Side-chain replacements in a minibinder for a C2 domain-containing protein

The target is a C2 domain-containing protein from Bilateria.

Target sequence: MPSVLQCDNRGELLASLSYQPVSHRLSVVVLKARHLPKMDMTGLSANPYVKINVFYGRKRIAKKKTHVKKCTLNPVFNESFIYDIPPELLPEISVEFLVVDFDRTTKNEVLGRLLLGLHSPAPSGAAHWQEVCENPRRQISKWHNLSEY

Starting minibinder sequence: EEFTEEDLEEFKELIEKLLSKFSGNSYVEASREGDIVTLYLDFNGEEISVEFEIDEDNEDQEWNFAIDVVFRLLDEGVIDEEISKEMQDFLNSQ

Predicted complex (target, then binder):
Amino acid sequence: MPSVLQCDNRGELLASLSYQPVSHRLSVVVLKARHLPKMDMTGLSANPYVKINVFYGRKRIAKKKTHVKKCTLNPVFNESFIYDIPPELLPEISVEFLVVDFDRTTKNEVLGRLLLGLHSPAPSGAAHWQEVCENPRRQISKWHNLSEY
Amino acid sequence: EEFTEEDLEEFKELIEKLLSKFSGNSYVEASREGDIVTLYLDFNGEEISVEFEIDEDNEDQEWNFAIDVVFRLLDEGVIDEEISKEMQDFLNSQ
Repeated sequence: MPSVLQCDNRGELLASLSYQPVSHRLSVVVLKARHLPKMDMTGLSANPYVKINVFYGRKRIAKKKTHVKKCTLNPVFNESFIYDIPPELLPEISVEFLVVDFDRTTKNEVLGRLLLGLHSPAPSGAAHWQEVCENPRRQISKWHNLSEY
Repeated sequence: EEFTEEDLEEFKELIEKLLSKFSGNSYVEASREGDIVTLYLDFNGEEISVEFEIDEDNEDQEWNFAIDVVFRLLDEGVIDEEISKEMQDFLNSQ
């Protein structure tokens, strides 16, 4: 159905990455998000945080979290995460960002997600990862649309 | 997969460690009835009771519970935003 409107706009995430080949350092910075979806019928503001999962192939090799930002749909994080990744592994590395709503009364809910990596289903995620790998020591920042899946 | 008494004790110890790092006068007690855990805590004379529902499918449940404690302290005005961020740094390093 090509006429079906795309209804999975979950806001955007600004992420910044760099890779230092000699020291094997992958730097991932979660800068901010914007236009995050409201929780459904109550209209309450989200309390977002970001889970960062690093995968080698299908295996999760790291999990980190940002601070939780209270009552905002446009959170500013400015948090950096460093990973020790040998350069030969980079083609098989992916970095998953899950923007999650923290809710003290219900289970936390994923507001949107982004995958960076050569095999990302998001074209911007594959392009960003490729640019980072092809330009060592450069910090490359891009806005990405978040998906619901 | 089961949330055991050992898990509850480890969680209580995490909260005790968190509170003692930022207070000179605190205590934590925990009780469990079925799937409901109740924490009774004192932070610098402010007594707070927080309840959590155990969800064994949630790998982050202890972190979620600890974050809720931090926000409860912030909402009660017992800590400020700067201390809240430092507490979250501590929890994220565990």

All structures described here are computed models of the binder with its target, and the binding outcomes are predictions drawn from them, not measurements.

Trial 1 makes the replacements Asp89Leu and Asn92Gln in helix 3 of the starting design, the first parent. Asp89 hydrogen-bonds to target His67, and Asn92 to the backbone of target Lys65. Predicted binding is much weaker, and the parent is kept. Gln92 retains the backbone bond and adds one to target Glu79, but Leu89 only grazes His67, and binder Lys85 loses its packing there. A loosened hold on the histidine is a plausible cause, since leucine's side chain cannot hydrogen-bond.

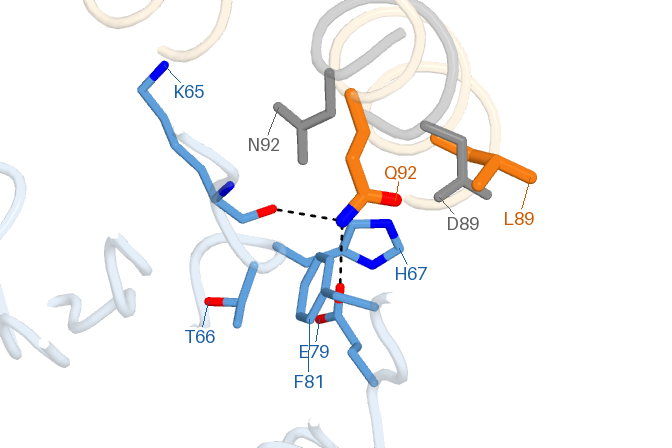
Asp89Leu and Asn92Gln near target Lys65, His67 and Glu79, with old side chains in gray, new ones in orange and target residues in blue. These views use one predicted model apiece and draw its polar contacts as dashes; the text follows the consensus of the predictions, so the two can differ.

Trial 2 combines Glu59Arg with Phe71Met. Glu59, in a binder loop, forms salt bridges with target Lys51, Arg60 and Lys63, while Phe71, in helix 2, packs against target Val68, Lys70 and Phe102. The pair greatly weakens predicted binding. Arg59 finds no lasting partner, and Met71 touches only Lys70. Both may contribute, as one brings positive charge to a positive patch and the other gives up a broad aromatic surface.

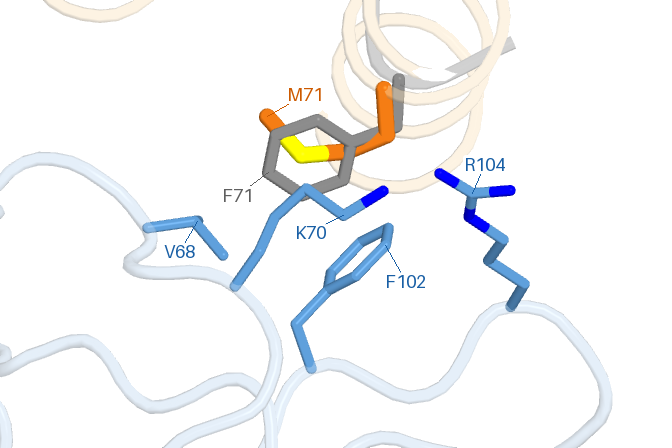
Phe71Met with target Val68, Lys70, Phe102 and Arg104.

Trial 3 tests Asp60Val and Asn64His. The binder's Asp60 pairs with Lys51, Lys63 and Lys65 on the target's strands, and its Asn64 rests on target Phe102 and hydrogen-bonds to target Asn108. Predicted binding is again much weaker. The variant cannot be placed reliably, so its contacts are unknown. Removing a carboxylate from among lysines is a likely cost, although the histidine may also matter.

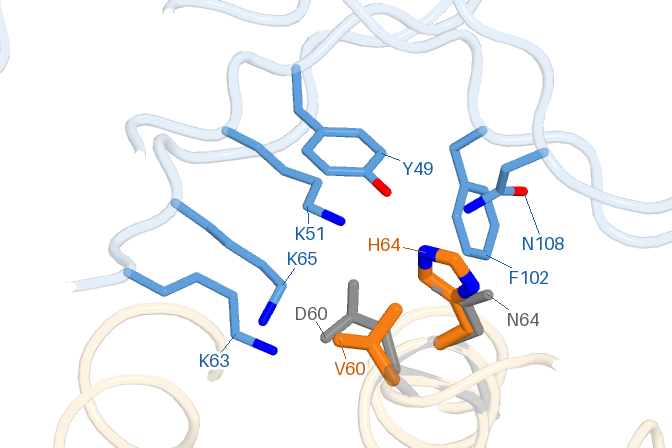
Asp60Val and Asn64His laid onto the parent's pose, near target Lys51, Lys63, Lys65, Phe102 and Asn108.

Trial 4 makes the single replacement Trp63Asp in helix 2, where the tryptophan lies against target Tyr49, Lys65 and Val68. The result is far weaker predicted binding, with no dependable model of the complex. Despite the nearby lysine, this site appears to need a large nonpolar surface that a short, charged side chain cannot supply.

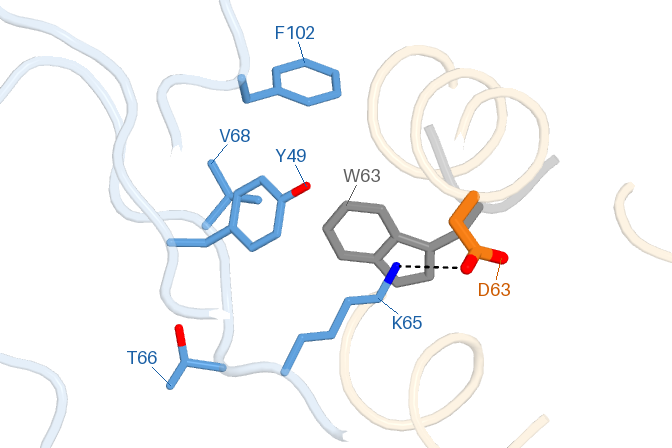
Trp63Asp with target Tyr49, Lys65, Val68 and Phe102.

Trial 5 pairs Asn64Ser with Lys85Asp. Asn64 contacts target Phe102 and Asn108, and Lys85, in helix 3, packs on target His67. Predicted binding is stronger, and this variant becomes the parent. Ser64 makes only faint contact with the asparagine's partners, Asp85 still packs on His67, and binder Asp68 now reaches Phe102. The smaller serine may let helix 2 settle, and exchanging a positive charge for a negative one may suit this lysine-rich surface. The trial cannot divide the credit.

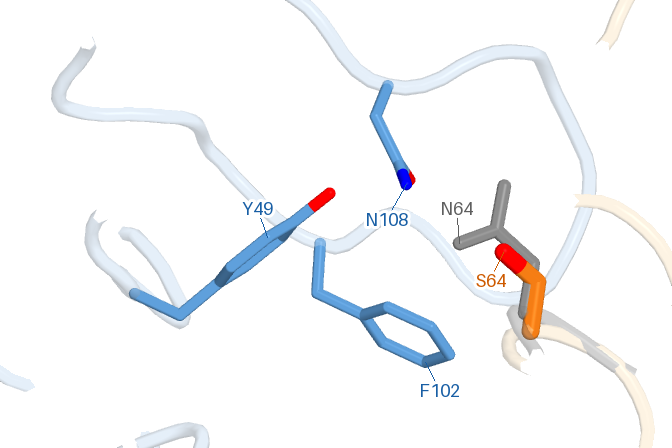
Asn64Ser with target Tyr49, Phe102 and Asn108.

Trial 6 introduces Leu74Pro and Gln88Leu into the new parent. Leu74 merely brushes target Lys70, whereas Gln88 packs on target His67 and Val68 and hydrogen-bonds to the Val68 backbone. Predicted binding becomes much weaker, and the binder's position is left uncertain. Proline could distort helix 2, and leucine cannot make the glutamine's hydrogen bond, so either replacement might be responsible.

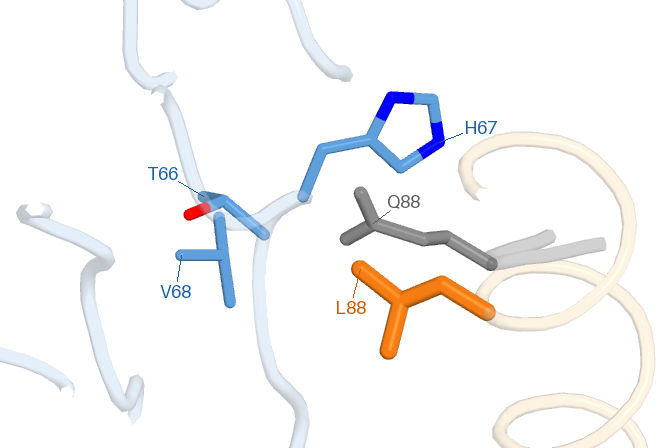
Gln88Leu laid onto the parent's pose, beside target Thr66, His67 and Val68.

Trial 7 makes Asp60Gln and Asp75Tyr. Asp60 forms salt bridges with target Lys51, Lys63 and Lys65, and Asp75, in helix 2, does so with target Lys70 and Arg104. A large drop in predicted binding follows, and no trustworthy arrangement emerges. Both new side chains can hydrogen-bond, but neither is charged, which suggests that polarity alone is insufficient at one or both sites.

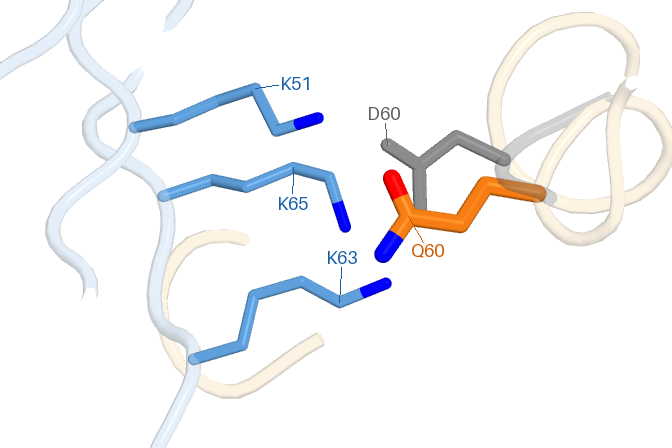
Asp60Gln laid onto the parent's pose, among target Lys51, Lys63 and Lys65.

Trial 8 tests Trp63Glu. In the current parent, the tryptophan touches target Phe102 as well as Tyr49, Lys65 and Val68. Predicted binding is far weaker, and the model again fails to place the binder with confidence. Glutamate's extra length does not overcome the problem seen with aspartate, supporting the inference that this position serves through hydrophobic packing.

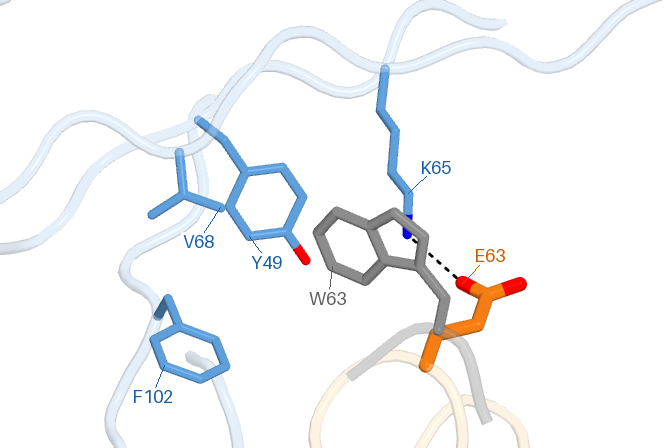
Trp63Glu with target Tyr49, Lys65, Val68 and Phe102.

Trial 9 makes Glu59Val, at a loop position that now pairs with target Arg60 and Lys63. This replacement alone makes predicted binding much weaker. Val59 has no persistent contact with the target, and the neighboring Asp60 loses its salt bridge to Lys63. New packing between binder Asp89 and target His67 does not compensate. The glutamate probably both attracts the basic patch and helps hold the loop against it.

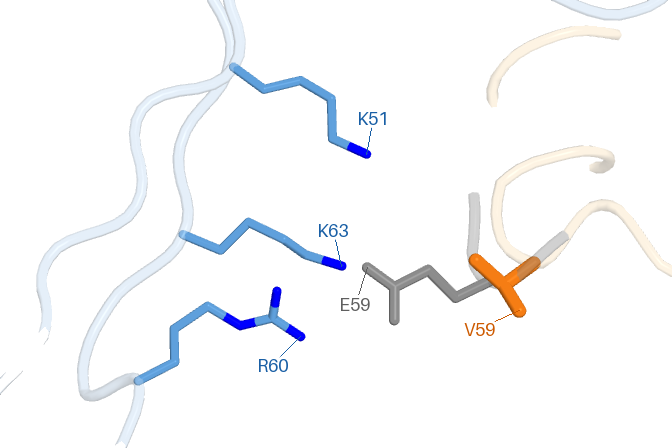
Glu59Val with target Lys51, Arg60 and Lys63.

Trial 10 combines Glu59Gln and Asp75Trp, replacing the acids that pair with target Arg60 and Lys63 and with target Lys70 and Arg104, respectively. Predicted binding falls sharply, and the complex has no reliable geometry. Glutamine keeps nearly the shape of glutamate without its charge, while tryptophan both removes a charge and adds bulk. Lost electrostatic attraction is a reasonable explanation, though it cannot be assigned to one site.

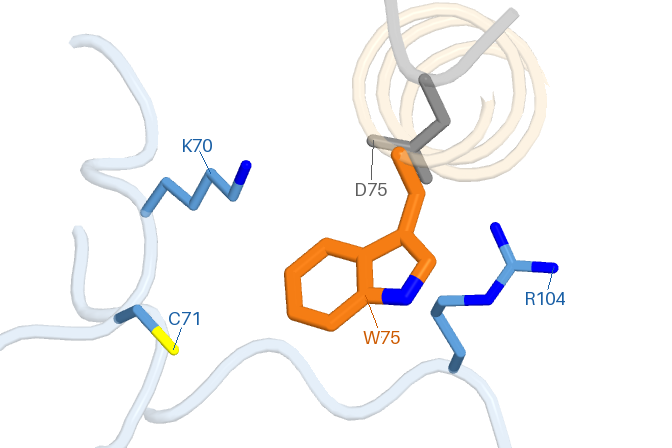
Asp75Trp with target Lys70, Cys71 and Arg104.

Trial 11 tests Glu59Met with Ile67Met. Glu59 has its salt bridges to target Arg60 and Lys63, and Ile67, in helix 2, packs on target Phe102. The variant is predicted to bind much more weakly. Met59 only skims target Lys51. Met67 reaches target Val68 as well as Phe102, although binder Asp68 loses contact with the latter. Since removing the acid at 59 was already costly by itself, this result says little about methionine at 67.

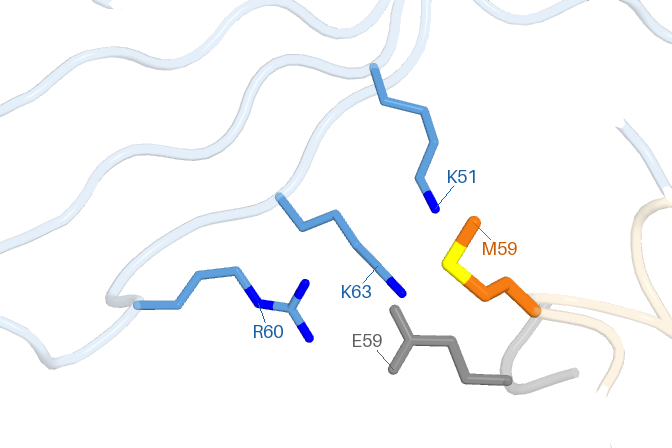
Glu59Met with target Lys51, Arg60 and Lys63.

Trial 12 makes Ser64Glu and Phe71Tyr. Ser64 lightly touches target Phe102 and Asn108, and Phe71 now packs against target Val68, Lys70, Phe102 and Arg104. Predicted binding is weaker. Glu64 packs on Phe102 and hydrogen-bonds to Asn108, much as the original asparagine did. Tyr71 gains a hydrogen bond to the Val68 backbone but loses Phe102. The added bonds may not repay the cost of shielding polar groups from water and giving up contact between the aromatic rings.

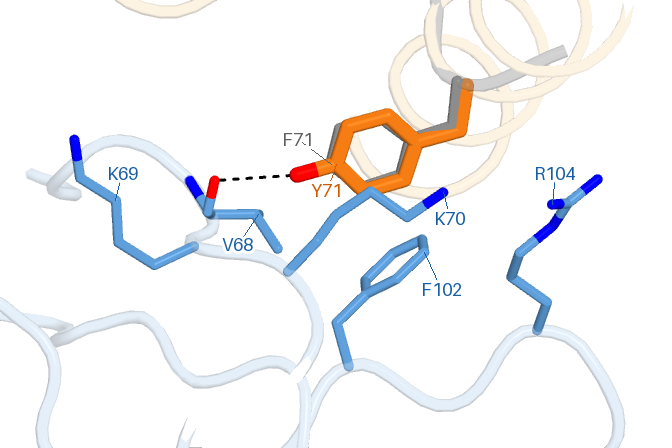
Phe71Tyr with target Val68, Lys69, Lys70, Phe102 and Arg104.

Trial 13 lengthens two side chains in helix 3 with Asp85Glu and Asn92Gln. Asp85 packs on target His67, and Asn92 hydrogen-bonds to the backbone of target Lys65 and Thr66. Predicted binding is essentially unchanged, and the parent stays. Glu85 adds a hydrogen bond to His67 and a salt bridge with target Lys69. Gln92 keeps the Lys65 bond, loses the one to Thr66, and reaches His67 and target Glu79. The new contacts thus bring no evident net gain. Because Gln92 is tolerated here, Asp89Leu becomes the likelier cause of the loss in trial 1, although the backgrounds differ.

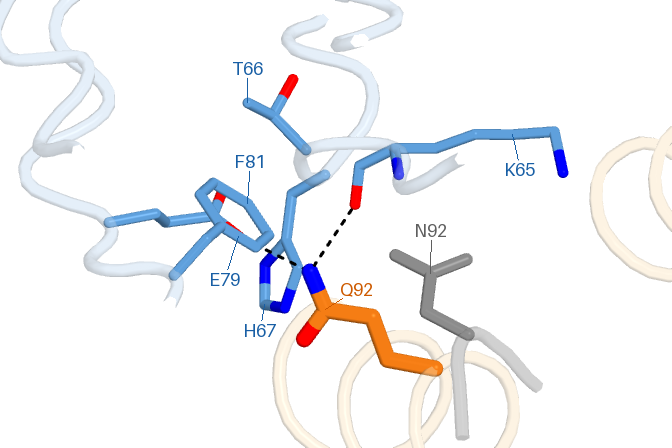
Asn92Gln with target Lys65, Thr66, His67, Glu79 and Phe81.

Trial 14 makes Phe71Ile alone, replacing the ring that touches target Val68, Lys70, Phe102 and Arg104. Weaker predicted binding results. Ile71 retains only Lys70, binder Asp75 loses its salt bridge with Arg104, and binder Asn92 loses its bond to Thr66. Gains elsewhere, including a salt bridge from binder Asp85 to target Lys69, do not make up the difference. Hydrophobicity alone seems insufficient here, as the short, branched isoleucine cannot span the surface that phenylalanine covers.

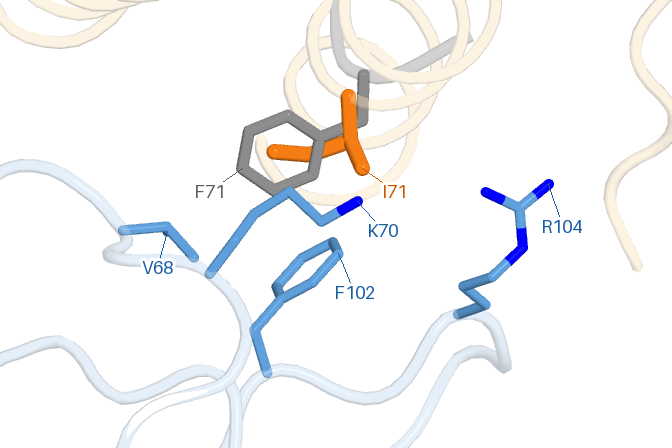
Phe71Ile with target Val68, Lys70, Phe102 and Arg104.

Trial 15 tests Asp68Ala in helix 2. The aspartate packs against target Phe102 and Arg104, without the salt bridge to Arg104 that it had in the starting design. Predicted binding is stronger, and the replacement is carried forward in a new parent. Ala68 still packs on Arg104. In the binder's loop, Asp55 now packs on target Lys107, Asp57 forms a salt bridge with it, and Glu59 regains its bridge to target Lys51. Alanine favors helices and removes an unpaired charge from beside an aromatic ring, which may let the binder seat better. The contacts do not show how the change reaches the loop.

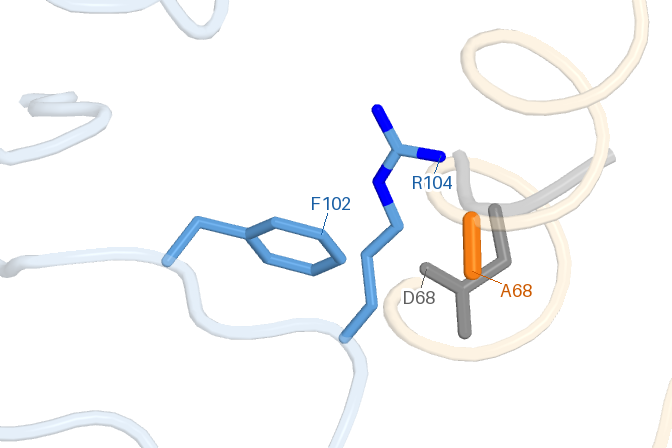
Asp68Ala with target Phe102 and Arg104.

Trial 16 makes Asp55Glu and Asp57Ile, at the loop residues that have just engaged target Lys107. Predicted binding is much weaker. Neither new side chain keeps a stable contact, the binder shifts on the target, and Ala68, Phe71 and Asp75 all lose touch with target Arg104. The hold on Lys107 may help orient the whole binder, though the lost charge at 57 cannot be separated from the added length at 55.

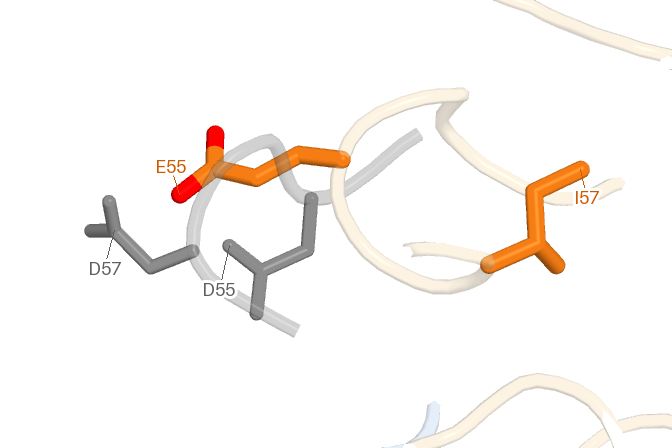
Asp55Glu and Asp57Ile, with the parent laid onto the new pose and no target residue near enough to be drawn.

Trial 17 combines Asp60Phe and Trp63Met. Asp60 pairs with target Lys51, Lys63 and Lys65, and Trp63 packs on target Tyr49, Lys65 and Val68. Once more predicted binding is far weaker, with no convincing placement of the binder. Phenylalanine offers the lysines no opposite charge, and methionine, though nonpolar, lacks the broad face of tryptophan. Either could explain the loss.

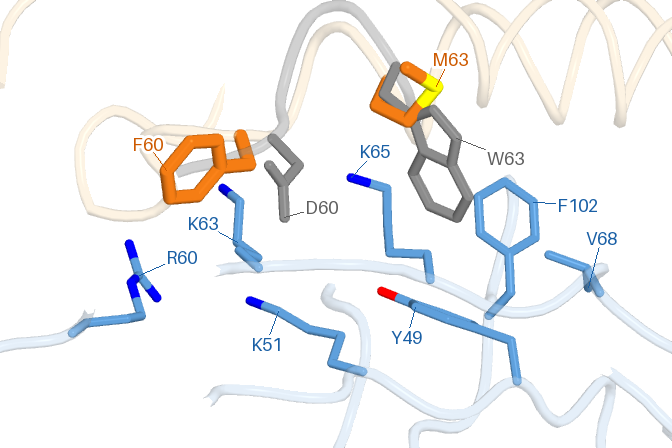
Asp60Phe and Trp63Met laid onto the parent's pose, near target Tyr49, Lys51, Lys63, Lys65 and Val68.

Trial 18 makes Asp55Asn, where the aspartate packs against target Lys107. Predicted binding is weaker, and the parent is retained. Asn55 makes only slight contact with the lysine, and binder Phe71 no longer packs on target Arg104. Because the two side chains are nearly the same size, the negative charge probably helps even without a formal salt bridge.

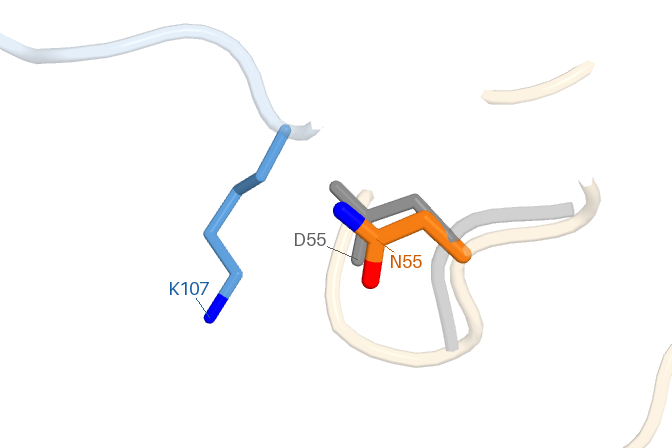
Asp55Asn with target Lys107.

The best design overall comes from trial 15 and carries Asn64Ser, Asp68Ala and Lys85Asp. Its interface is modeled with confidence, and its predicted binding is stronger than that of the starting design.

Final minibinder sequence: EEFTEEDLEEFKELIEKLLSKFSGNSYVEASREGDIVTLYLDFNGEEISVEFEIDEDNEDQEWSFAIAVVFRLLDEGVIDEEISDEMQDFLNSQ

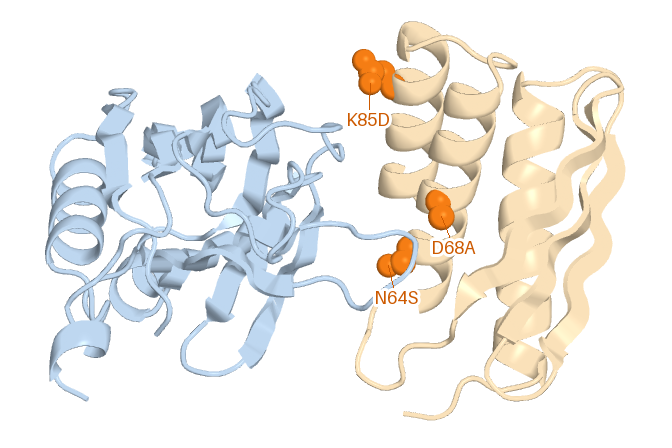
The final complex, with the target in pale blue, the binder in pale orange and the side chains that differ from the start as orange spheres.

For this target, the predictions favor a binder with a hydrophobic center and acidic surroundings. In the center, binder Trp63 covers target Tyr49, Lys65 and Val68, binder Ile67 meets Val68 and Phe102, and binder Phe71 spans Val68, Lys70, Phe102 and Arg104. Large aromatic side chains are preferred at 63 and 71. Alanine is favored over aspartate at binder position 68, and a small serine suits 64, although it was introduced only together with Asp85.

Around this center, binder Glu59 and Asp60 meet the basic patch of target Lys51, Arg60, Lys63 and Lys65. Binder Asp55 and Asp57 face target Lys107, and binder Asp75 pairs with target Lys70 and Arg104. The case for keeping these acids is most direct at 55 and 59, where single replacements were tested. In helix 3, an acid at 85 and the polar Gln88, Asp89 and Asn92 engage the target from Lys65 to Val68, with some latitude in length at 85 and 92.

The predictions argue against neutralizing or reversing the acids that face the target's lysines and arginines, putting an acid at 63, or replacing Phe71 with an aliphatic side chain. With less certainty, they also disfavor proline within helix 2 and leucine in place of the hydrogen-bonding residues at 88 and 89.